# Mutating a minibinder against a TetR-type protein

The target is an HTH tetR-type domain-containing protein.

Target sequence: MASDRKRQIISAAAQSFSAFGYKATTMEQIARLANVGKGTIYTFFKSKEELLDEIISSLIAQIKTEAEQAMDPSLPFSENVPRALYRILKFRQRHQLTAKLLQEVRSIGTAAVQEVLAKFDREMVRFIRCKIEAAVEKGEIRPCDSEITAFVMLKTYIALIVDWEKEHEPLSKEQIAELFTLYFLQGLSK

Starting binder sequence: SVEFTQEDREWFTRLAELVIENGADVNSPEDLRNLRSAAAPYVNDEDLADDYLEELVKTVRALQ

Predicted starting complex, target first:
């Protein structure tokens, strides 16, 4: 079936990217791993950038679903932030392949790869922004620039799980949630 | 122990051929971690991931 082949090609791409790196992986290697002909893979995907986009789009949808399932609409923003963080961090642990892929491709300068990453960031910012706007509307947090706040929250999360770990021991889910509470829900000033 | 289907064995062969072509070293801890990462997303159990990696390594060695 065509949809089964499409899924097999996407799976083979994720496996090849993980095993050999995004740069080293070719469409021919993906086709061989998926057990499809060279010409056949091109009827589904024009490039490995399209395959990367498909993998990232699936990841975006899954992250949103995990976060939404952890949130309780009857609870305030201040309680839902750590609930969503715990769920997203657990999800990341189960999907380390995709997490490593995202980290690798952030260093690649081609326009096509950068557009896929921009899509990921835009979708995450939009998701967070909508939650901030709802919280402001309910009076749970003070009025703020929701776009800038969402951007800063996303960048803080990425810095803690990617950049911090380059020279420091990984932070626990509890530590990350405590930092988000301190920086975004309380503030440093007395 | 894990029972592998004919489809599984064909997949191991295809992946093993690529491992050899890319020059990955199944005796290298770093290369093994990367190969294990490739297997892990498609299994829900760390023990199954180890079984998949073990079979892949056997297949690579059999082809060399």
């Amino acid at each position: 079936m065509a949809s089964d082949r499409k899924r097999q090609i996407i799976s083979a791409a994720a496996q090849s990217f993980s095993a050999f790196g995004y740069k080293a992986t070719t469409m021919e290697q993906i086709a061989r791993l998926a057990n499809v002909g060279k010409g056949t893979i091109y009827t589904f995907f024009k490039s490995k950038e399209e395959l990367l986009d498909e993998i990232i789009s699936s990841l975006i949808a899954q992250i949103k679903t995990e976060a939404e399932q952890a949130m309780d609409p009857s609870l305030p923003f201040s309680e839902n932030v750590p609930r969503a963080l715990y769920r997203i961090l657990k999800f990341r642990q189960r999907h380390q392949l995709t997490a490593k892929l995202l980290q690798e491709v952030r260093s690649i300068g081609t326009a096509a790869v950068q557009e896929v990453l921009a899509k990921f960031d835009r979708e995450m910012v939009r998701f967070i922004r909508c939650k901030i706007e709802a919280a402001v509307e309910k009076g749970e947090i003070r009025p703020c620039d929701s776009e800038i706040t969402a951007f800063v929250m996303l960048k803080t999360y990425i810095a803690l799980i990617v950049d911090w770990e380059k020279e420091h021991e990984p932070l626990s889910k509890e530590q990350i949630a405590e930092l988000f509470t301190l920086y975004f829900l309380q503030g440093l000033s007395k | 122990s894990v029972e592998f289907t004919q489809e599984d064995r064909e997949w191991f062969t295809r992946l093993a051929e690529l491992v050899i072509e890319n020059g990955a070293d199944v005796n290298s801890p770093e290369d093994l971690r990367n190969l294990r990462s490739a297997a892990a997303p498609y299994v829900n159990d760390e023990d199954l991931a180890d079984d998949y990696l073990e079979e892949l390594v056997k297949t690579v060695r059999a082809l060399q």

Every structure and binding outcome here is computed, and none has been measured.

## Round 1: Trp11→Ser/Ala38→Ile

In the starting binder, Trp11 on helix 1 lies against target Gln15 and Leu33, while Ala38 on helix 2 meets target Gln15 and Ala19. With serine and isoleucine there, the design is predicted to bind far more weakly. It cannot be placed reliably on the target; losing the indole surface or crowding position 38 could each be responsible. The start remains the working design.

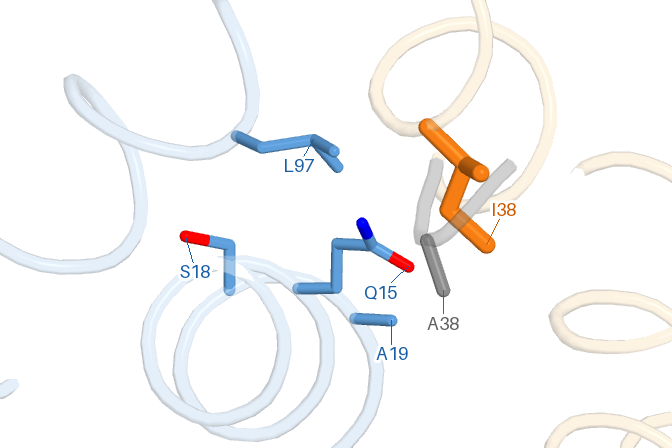
Ala38→Ile beside target Gln15, Ser18, Ala19 and Leu97, with the old side chain gray, the new one orange and target residues blue. In every panel, a dashed line is a polar contact in that particular model; the text counts only contacts that most of the models share.

## Round 2: Ser37→Gly/Ala40→Gln

Both mutations fall on helix 2, where Ser37 grazes target Ser18 and Leu97 and Ala40 has no consistent partner. This pair comes out ahead in the prediction and joins the working design. Gly37 still brushes target Leu97, and Gln40 gains a backbone hydrogen bond to target Gln15. That bond may help, although the two mutations cannot be credited separately.

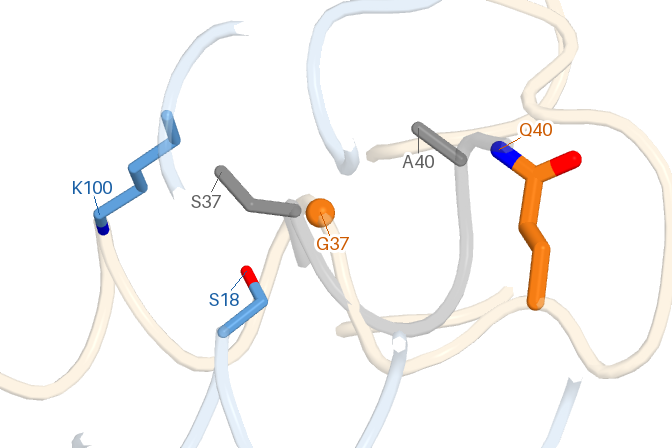
Ser37→Gly/Ala40→Gln with target Ser18 and Lys100.

## Round 3: Glu21→Tyr/Ala38→Trp

Glu21 on helix 1 forms a salt bridge with target Arg32, and Ala38 sits against target Gln15 and Ala19. Making both aromatic is expected to give a much weaker binder, so neither is kept. No dependable binding mode emerges. Tyrosine lacks the charge for the bridge, and tryptophan probably overfills a space suited to a methyl group.

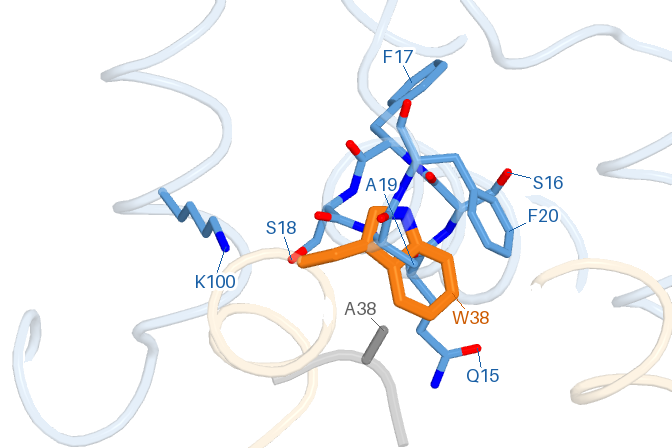
Ala38→Trp, overlaid on the earlier pose, with target Gln15 through Phe20 and Lys100.

## Round 4: Arg14→Asn/Glu46→Ile

Arg14 on helix 1 hydrogen-bonds to the backbone of target Arg32 and Leu33 and rests against target Asn35. Glu46 on helix 3 has no regular contact. The variant falls far behind in the prediction and is dropped. Its placement is uncertain, but asparagine is plausibly too short to reach the carbonyls near the end of that target helix.

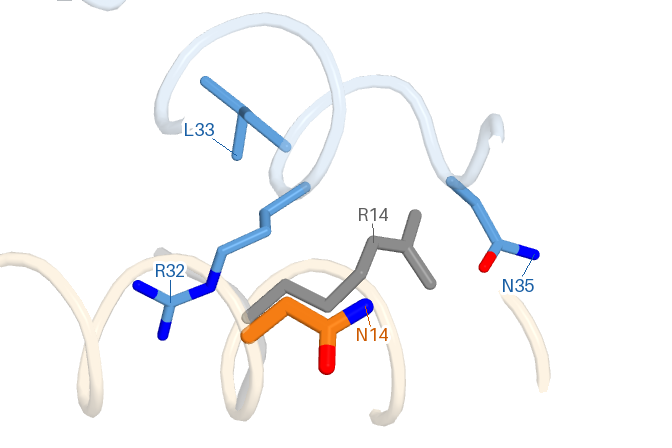
Arg14→Asn, overlaid on the earlier pose, with target Arg32, Leu33 and Asn35.

## Round 5: Arg14→Ser/Tyr42→His

The same arginine changes, now alongside Tyr42, a helix 2 residue that just reaches target Gln15. Binding is predicted to be weaker, and the working design stands. Ser14 only skims target Arg32 and Leu33, without the backbone hydrogen bonds, and His42 finds no lasting contact. This again suggests that arginine's reach matters, though the histidine may contribute.

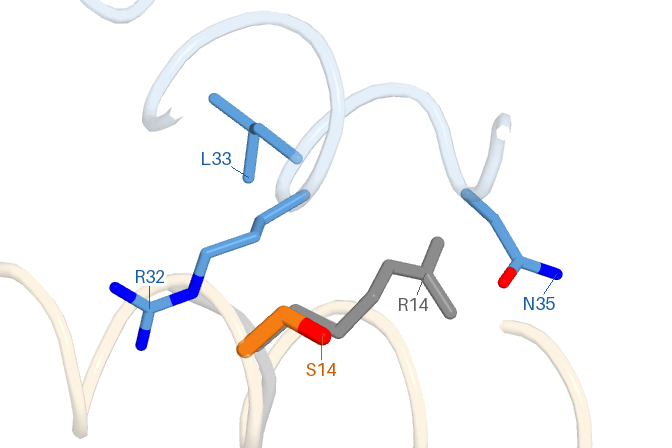
Arg14→Ser near target Arg32, Leu33 and Asn35.

## Round 6: Leu15→Tyr/Glu21→Tyr

Leu15 on helix 1 covers the hydrophobic target residues Phe20 and Leu33, and Glu21 pairs with target Arg32. The double tyrosine variant is predicted to bind much more weakly and is set aside. There is no trustworthy complex to inspect. A rigid phenol may fit poorly at position 15, but the missing charge at 21 could also explain the result.

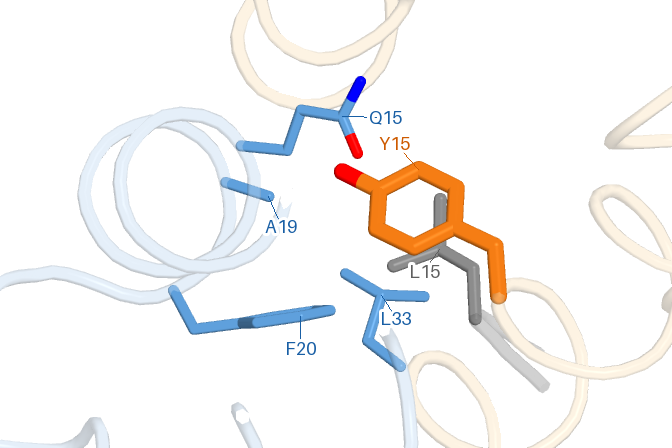
Leu15→Tyr among target Gln15, Ala19, Phe20 and Leu33.

## Round 7: Leu15→Met/Val26→Ile

Leu15, against target Phe20 and Leu33, now changes together with Val26, a loop residue without a stable target contact. The result is expected to be a stronger binder and becomes the working design.

Met15 keeps both hydrophobic partners, while Ile26 stays unengaged. Elsewhere, Trp11 gains a hydrogen bond to target Gln15, Gln40 loses its own, and Pro41 settles against target Ala14 and Gln15. Flexible methionine may let the helices seat better, though an indirect effect of Ile26 is possible.

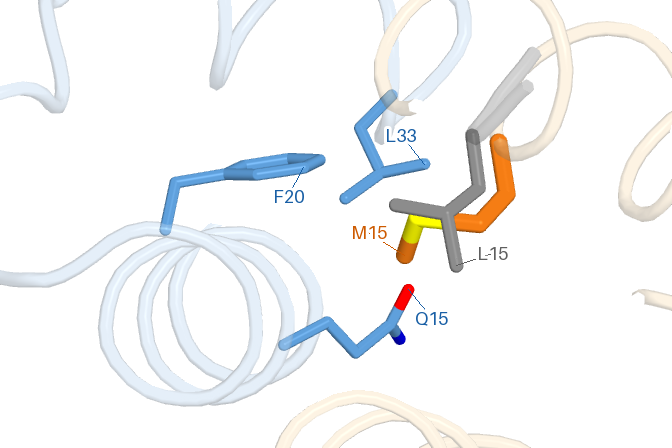
Leu15→Met with target Gln15, Phe20 and Leu33.

## Round 8: Ala38→Pro/Glu46→Asp

Ala38 meets target Gln15 and Ala19, and in the current working design Glu46 leans on target Arg94. The prediction puts this variant far behind, and it is discarded.

Pro38 retains alanine's partners and adds target Leu97, but the binder shifts. Asp46 disengages, and Pro41 and Tyr42 lose their packing around target Gln15. Proline, which lacks a backbone NH, may distort helix 2, while aspartate may fall short of target Arg94.

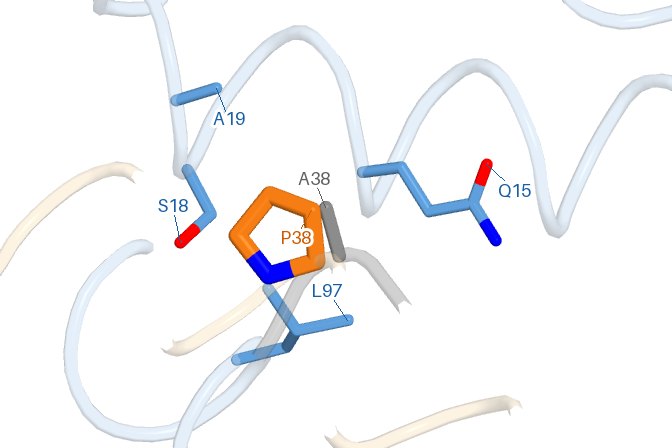
Ala38→Pro beside target Gln15, Ser18, Ala19 and Leu97.

## Round 9: Asn22→Met/Ala38→Trp

Asn22 on helix 1 touches target Phe20 and hydrogen-bonds to target Gln29; Ala38 still faces target Gln15 and Ala19. Much weaker binding is predicted, so neither mutation carries forward. The binder finds no convincing position. Methionine cannot replace the amide's hydrogen bond, and bulk at 38 is again suspect.

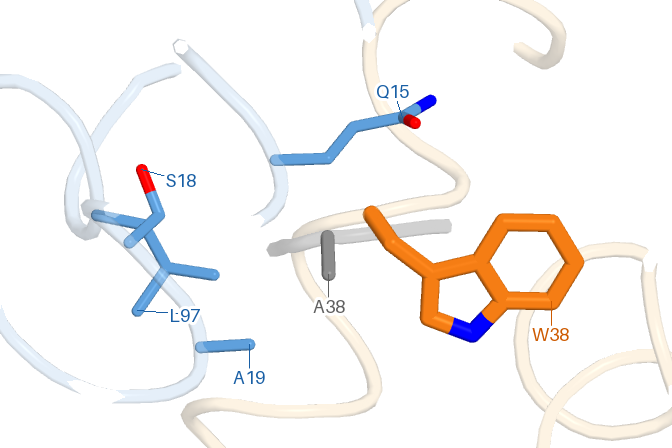
Ala38→Trp with target Gln15, Ser18, Ala19 and Leu97.

## Round 10: Glu21→Asp/Glu46→Gln

These mutations shorten the glutamate paired with target Arg32 and neutralize the one beside target Arg94. The variant comes out behind in the prediction and is not kept.

Asp21 preserves the salt bridge, and Gln46 still meets target Arg94. Leu18 even gains contact with target Arg32, and Gln40 bonds to the backbone of target Arg94. However, Asn22 loses its hydrogen bond to target Gln29. That loss may matter, but the contacts give no clear explanation.

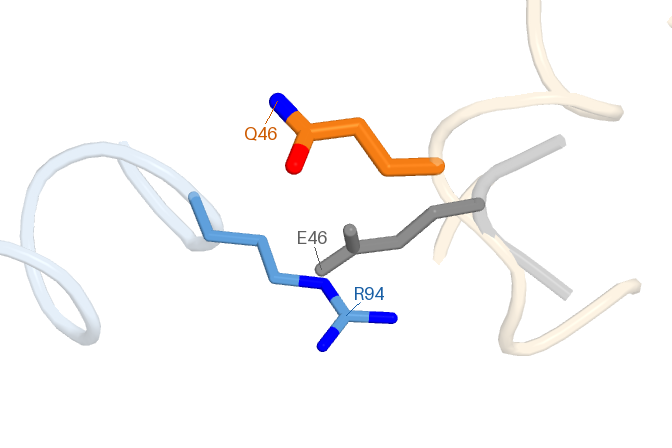
Glu46→Gln next to target Arg94.

## Round 11: Leu18→Arg/Glu46→Lys

Leu18 on helix 1 nestles among target Phe20, Gln29 and Leu33, while Glu46 adjoins target Arg94. With positive charges at both sites, the design is expected to be a far weaker binder and is rejected. Its docking is unresolved. Burying arginine in a hydrophobic patch is probably costly, and lysine could repel target Arg94.

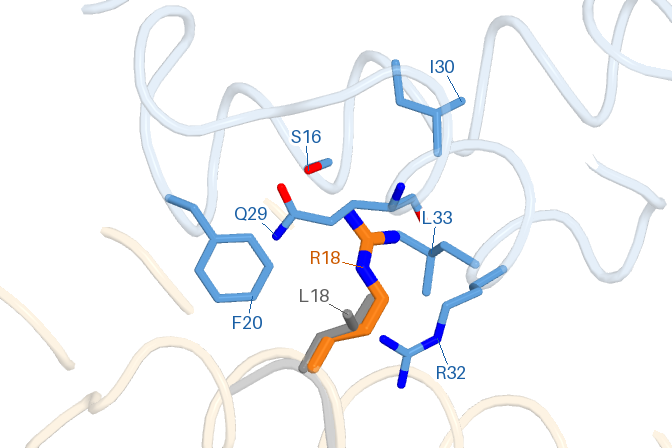
Leu18→Arg, overlaid on the earlier pose, with target Phe20, Gln29, Arg32 and Leu33.

## Round 12: Glu21→Met/Glu30→Thr

Glu21 supplies the bridge to target Arg32, and Glu30 on helix 2 lightly contacts target Lys100. This pair is predicted to bind far more weakly, leaving the working design unchanged. Met21 lies along target Arg32 without pairing with its charge. Thr30 has no steady partner, and binder Asn34 loses a hydrogen bond to target Lys100. Either polar loss could contribute.

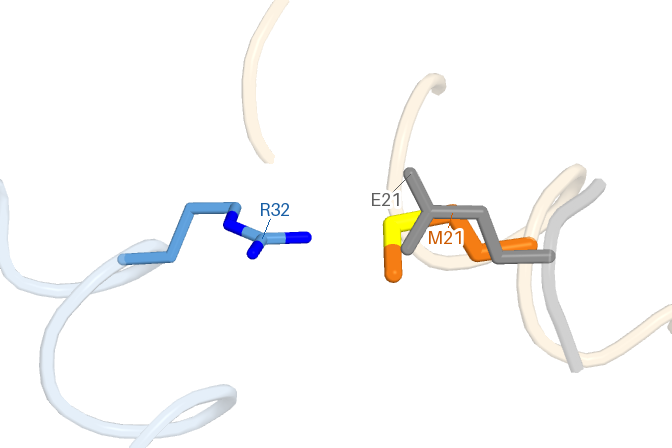
Glu21→Met beside target Arg32.

## Round 13: Asn22→Tyr/Asn34→His

Asn22 engages target Phe20 and Gln29, while Asn34 on helix 2 rests on target Ala19 and hydrogen-bonds to target Lys100. Replacing both leaves the design far behind in the prediction, so the asparagines stay.

Tyr22 contacts target Phe20 and bonds to its backbone, but gives up target Gln29. His34 merely grazes target Ser18 and Ala19, and Pro41 leaves target Ala14. The small amides appear better matched to their polar partners than these rings.

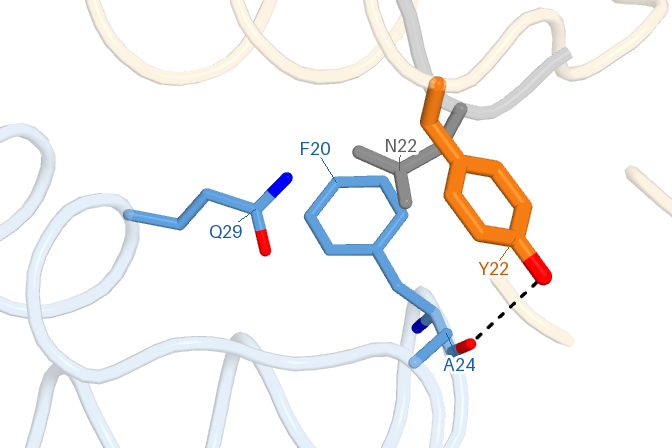
Asn22→Tyr with target Phe20, Ala24 and Gln29.

## Round 14: Leu18→Val/Tyr42→Phe

Leu18, against target Phe20, Gln29 and Leu33, is shortened, and Tyr42, against target Gln15, loses its hydroxyl. The expected result is a much weaker binder, which is dropped.

Val18 trades target Leu33 for target Arg32. Phe42 makes no sustained contact, and Pro41 comes away from target Ala14 and Gln15. Valine may underfill the patch and is less favorable in helices, but the hydroxyl could matter too.

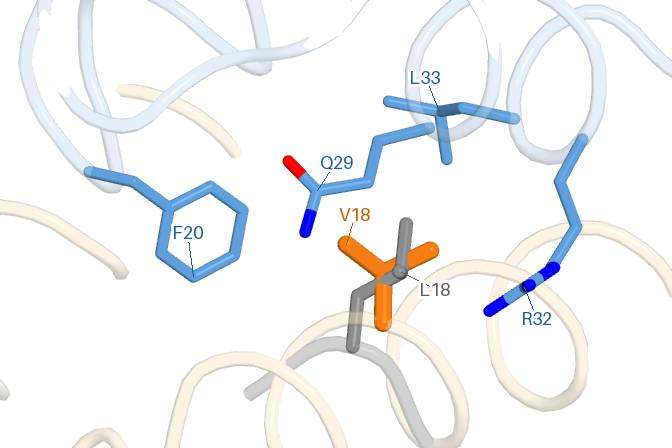
Leu18→Val among target Phe20, Gln29, Arg32 and Leu33.

## Round 15: Trp11→Leu/Arg14→Ser

Trp11 lies against target Gln15 and hydrogen-bonds to it, while Arg14 holds the backbone of target Arg32 and Leu33. Predicted binding is far weaker, and both original residues remain. No reliable arrangement is found. The drop exceeds that of round 5, which also had Ser14, hinting that the indole matters, although other residues differ between those designs.

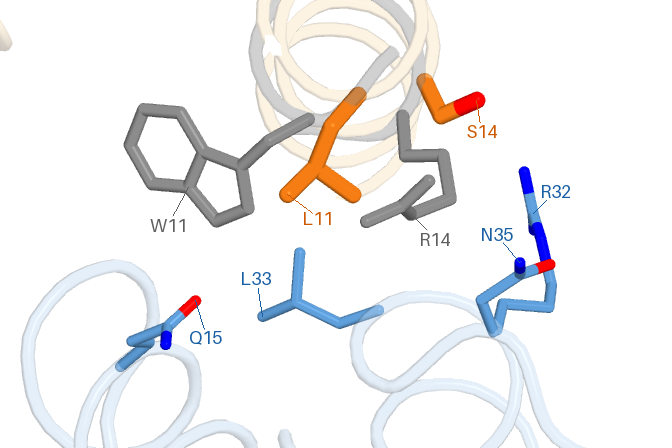
Trp11→Leu/Arg14→Ser, overlaid on the earlier pose, with target Gln15, Arg32, Leu33 and Asn35.

## Round 16: Glu17→Asp/Pro41→Ile

Glu17 on helix 1 only brushes target Arg32 in the working design. Pro41 on helix 2 sits against target Ala14 and Gln15, with a backbone hydrogen bond to target Ser11. The variant is predicted to bind more tightly, and both mutations are kept.

Asp17 remains peripheral. Ile41 keeps proline's packing partners without the bond to target Ser11, and Trp11 loses its packing against target Gln15. Meanwhile, Asn34 and Ala38 gain backbone hydrogen bonds to target Ser18. Replacing proline may let helix 2 seat more closely, though its effect is not isolated from that of Asp17.

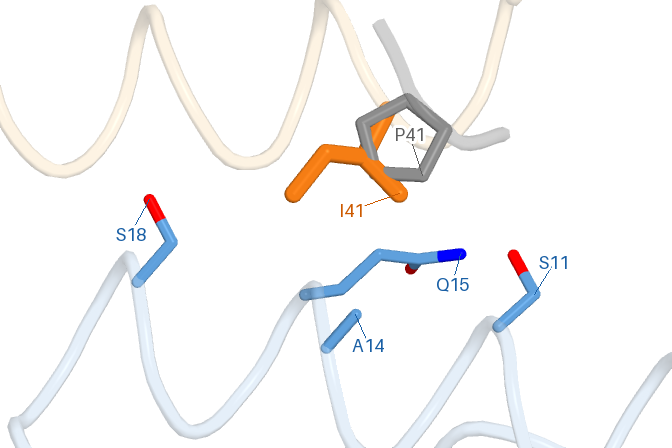
Pro41→Ile with target Ser11, Ala14, Gln15 and Ser18.

## The final design: Leu15→Met/Glu17→Asp/Val26→Ile/Ser37→Gly/Ala40→Gln/Pro41→Ile

The best design combines rounds 2, 7 and 16. It has a confidently modelled interface and is predicted to bind far more tightly than the start.

Final sequence: SVEFTQEDREWFTRMADLVIENGADINSPEDLRNLRGAAQIYVNDEDLADDYLEELVKTVRALQ

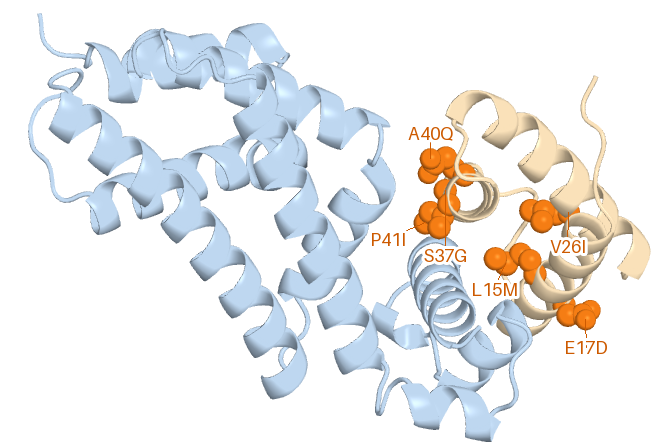
The final complex, with the target pale blue, the binder pale orange and side chains that differ from the start as orange spheres.

## What this target wants

Because the mutations come in pairs, preferences at single positions are inferences. On helix 1, the predictions favor nonpolar side chains over the patch formed by target Phe20 and Leu33, supplied by Met15, Leu18 and Val19. Around them they favor specific polar partners: Trp11 for target Gln15, the long Arg14 for the backbone of target Leu33, Glu21 for target Arg32, and Asn22 for target Gln29.

On helix 2, they favor a close approach to target Gln15, Ser18 and Ala19. Ala38 stays small, Leu35, Ile41 and Tyr42 provide packing, and the Asn34 amide reaches target Lys100.

The predictions argue against bulk or proline at binder position 38, charge or a shorter side chain at 18, smaller residues at 11 and 14, and loss of the acid at 21. The predicted gains come with changes that preserve the hydrophobic center and add contacts along helix 2.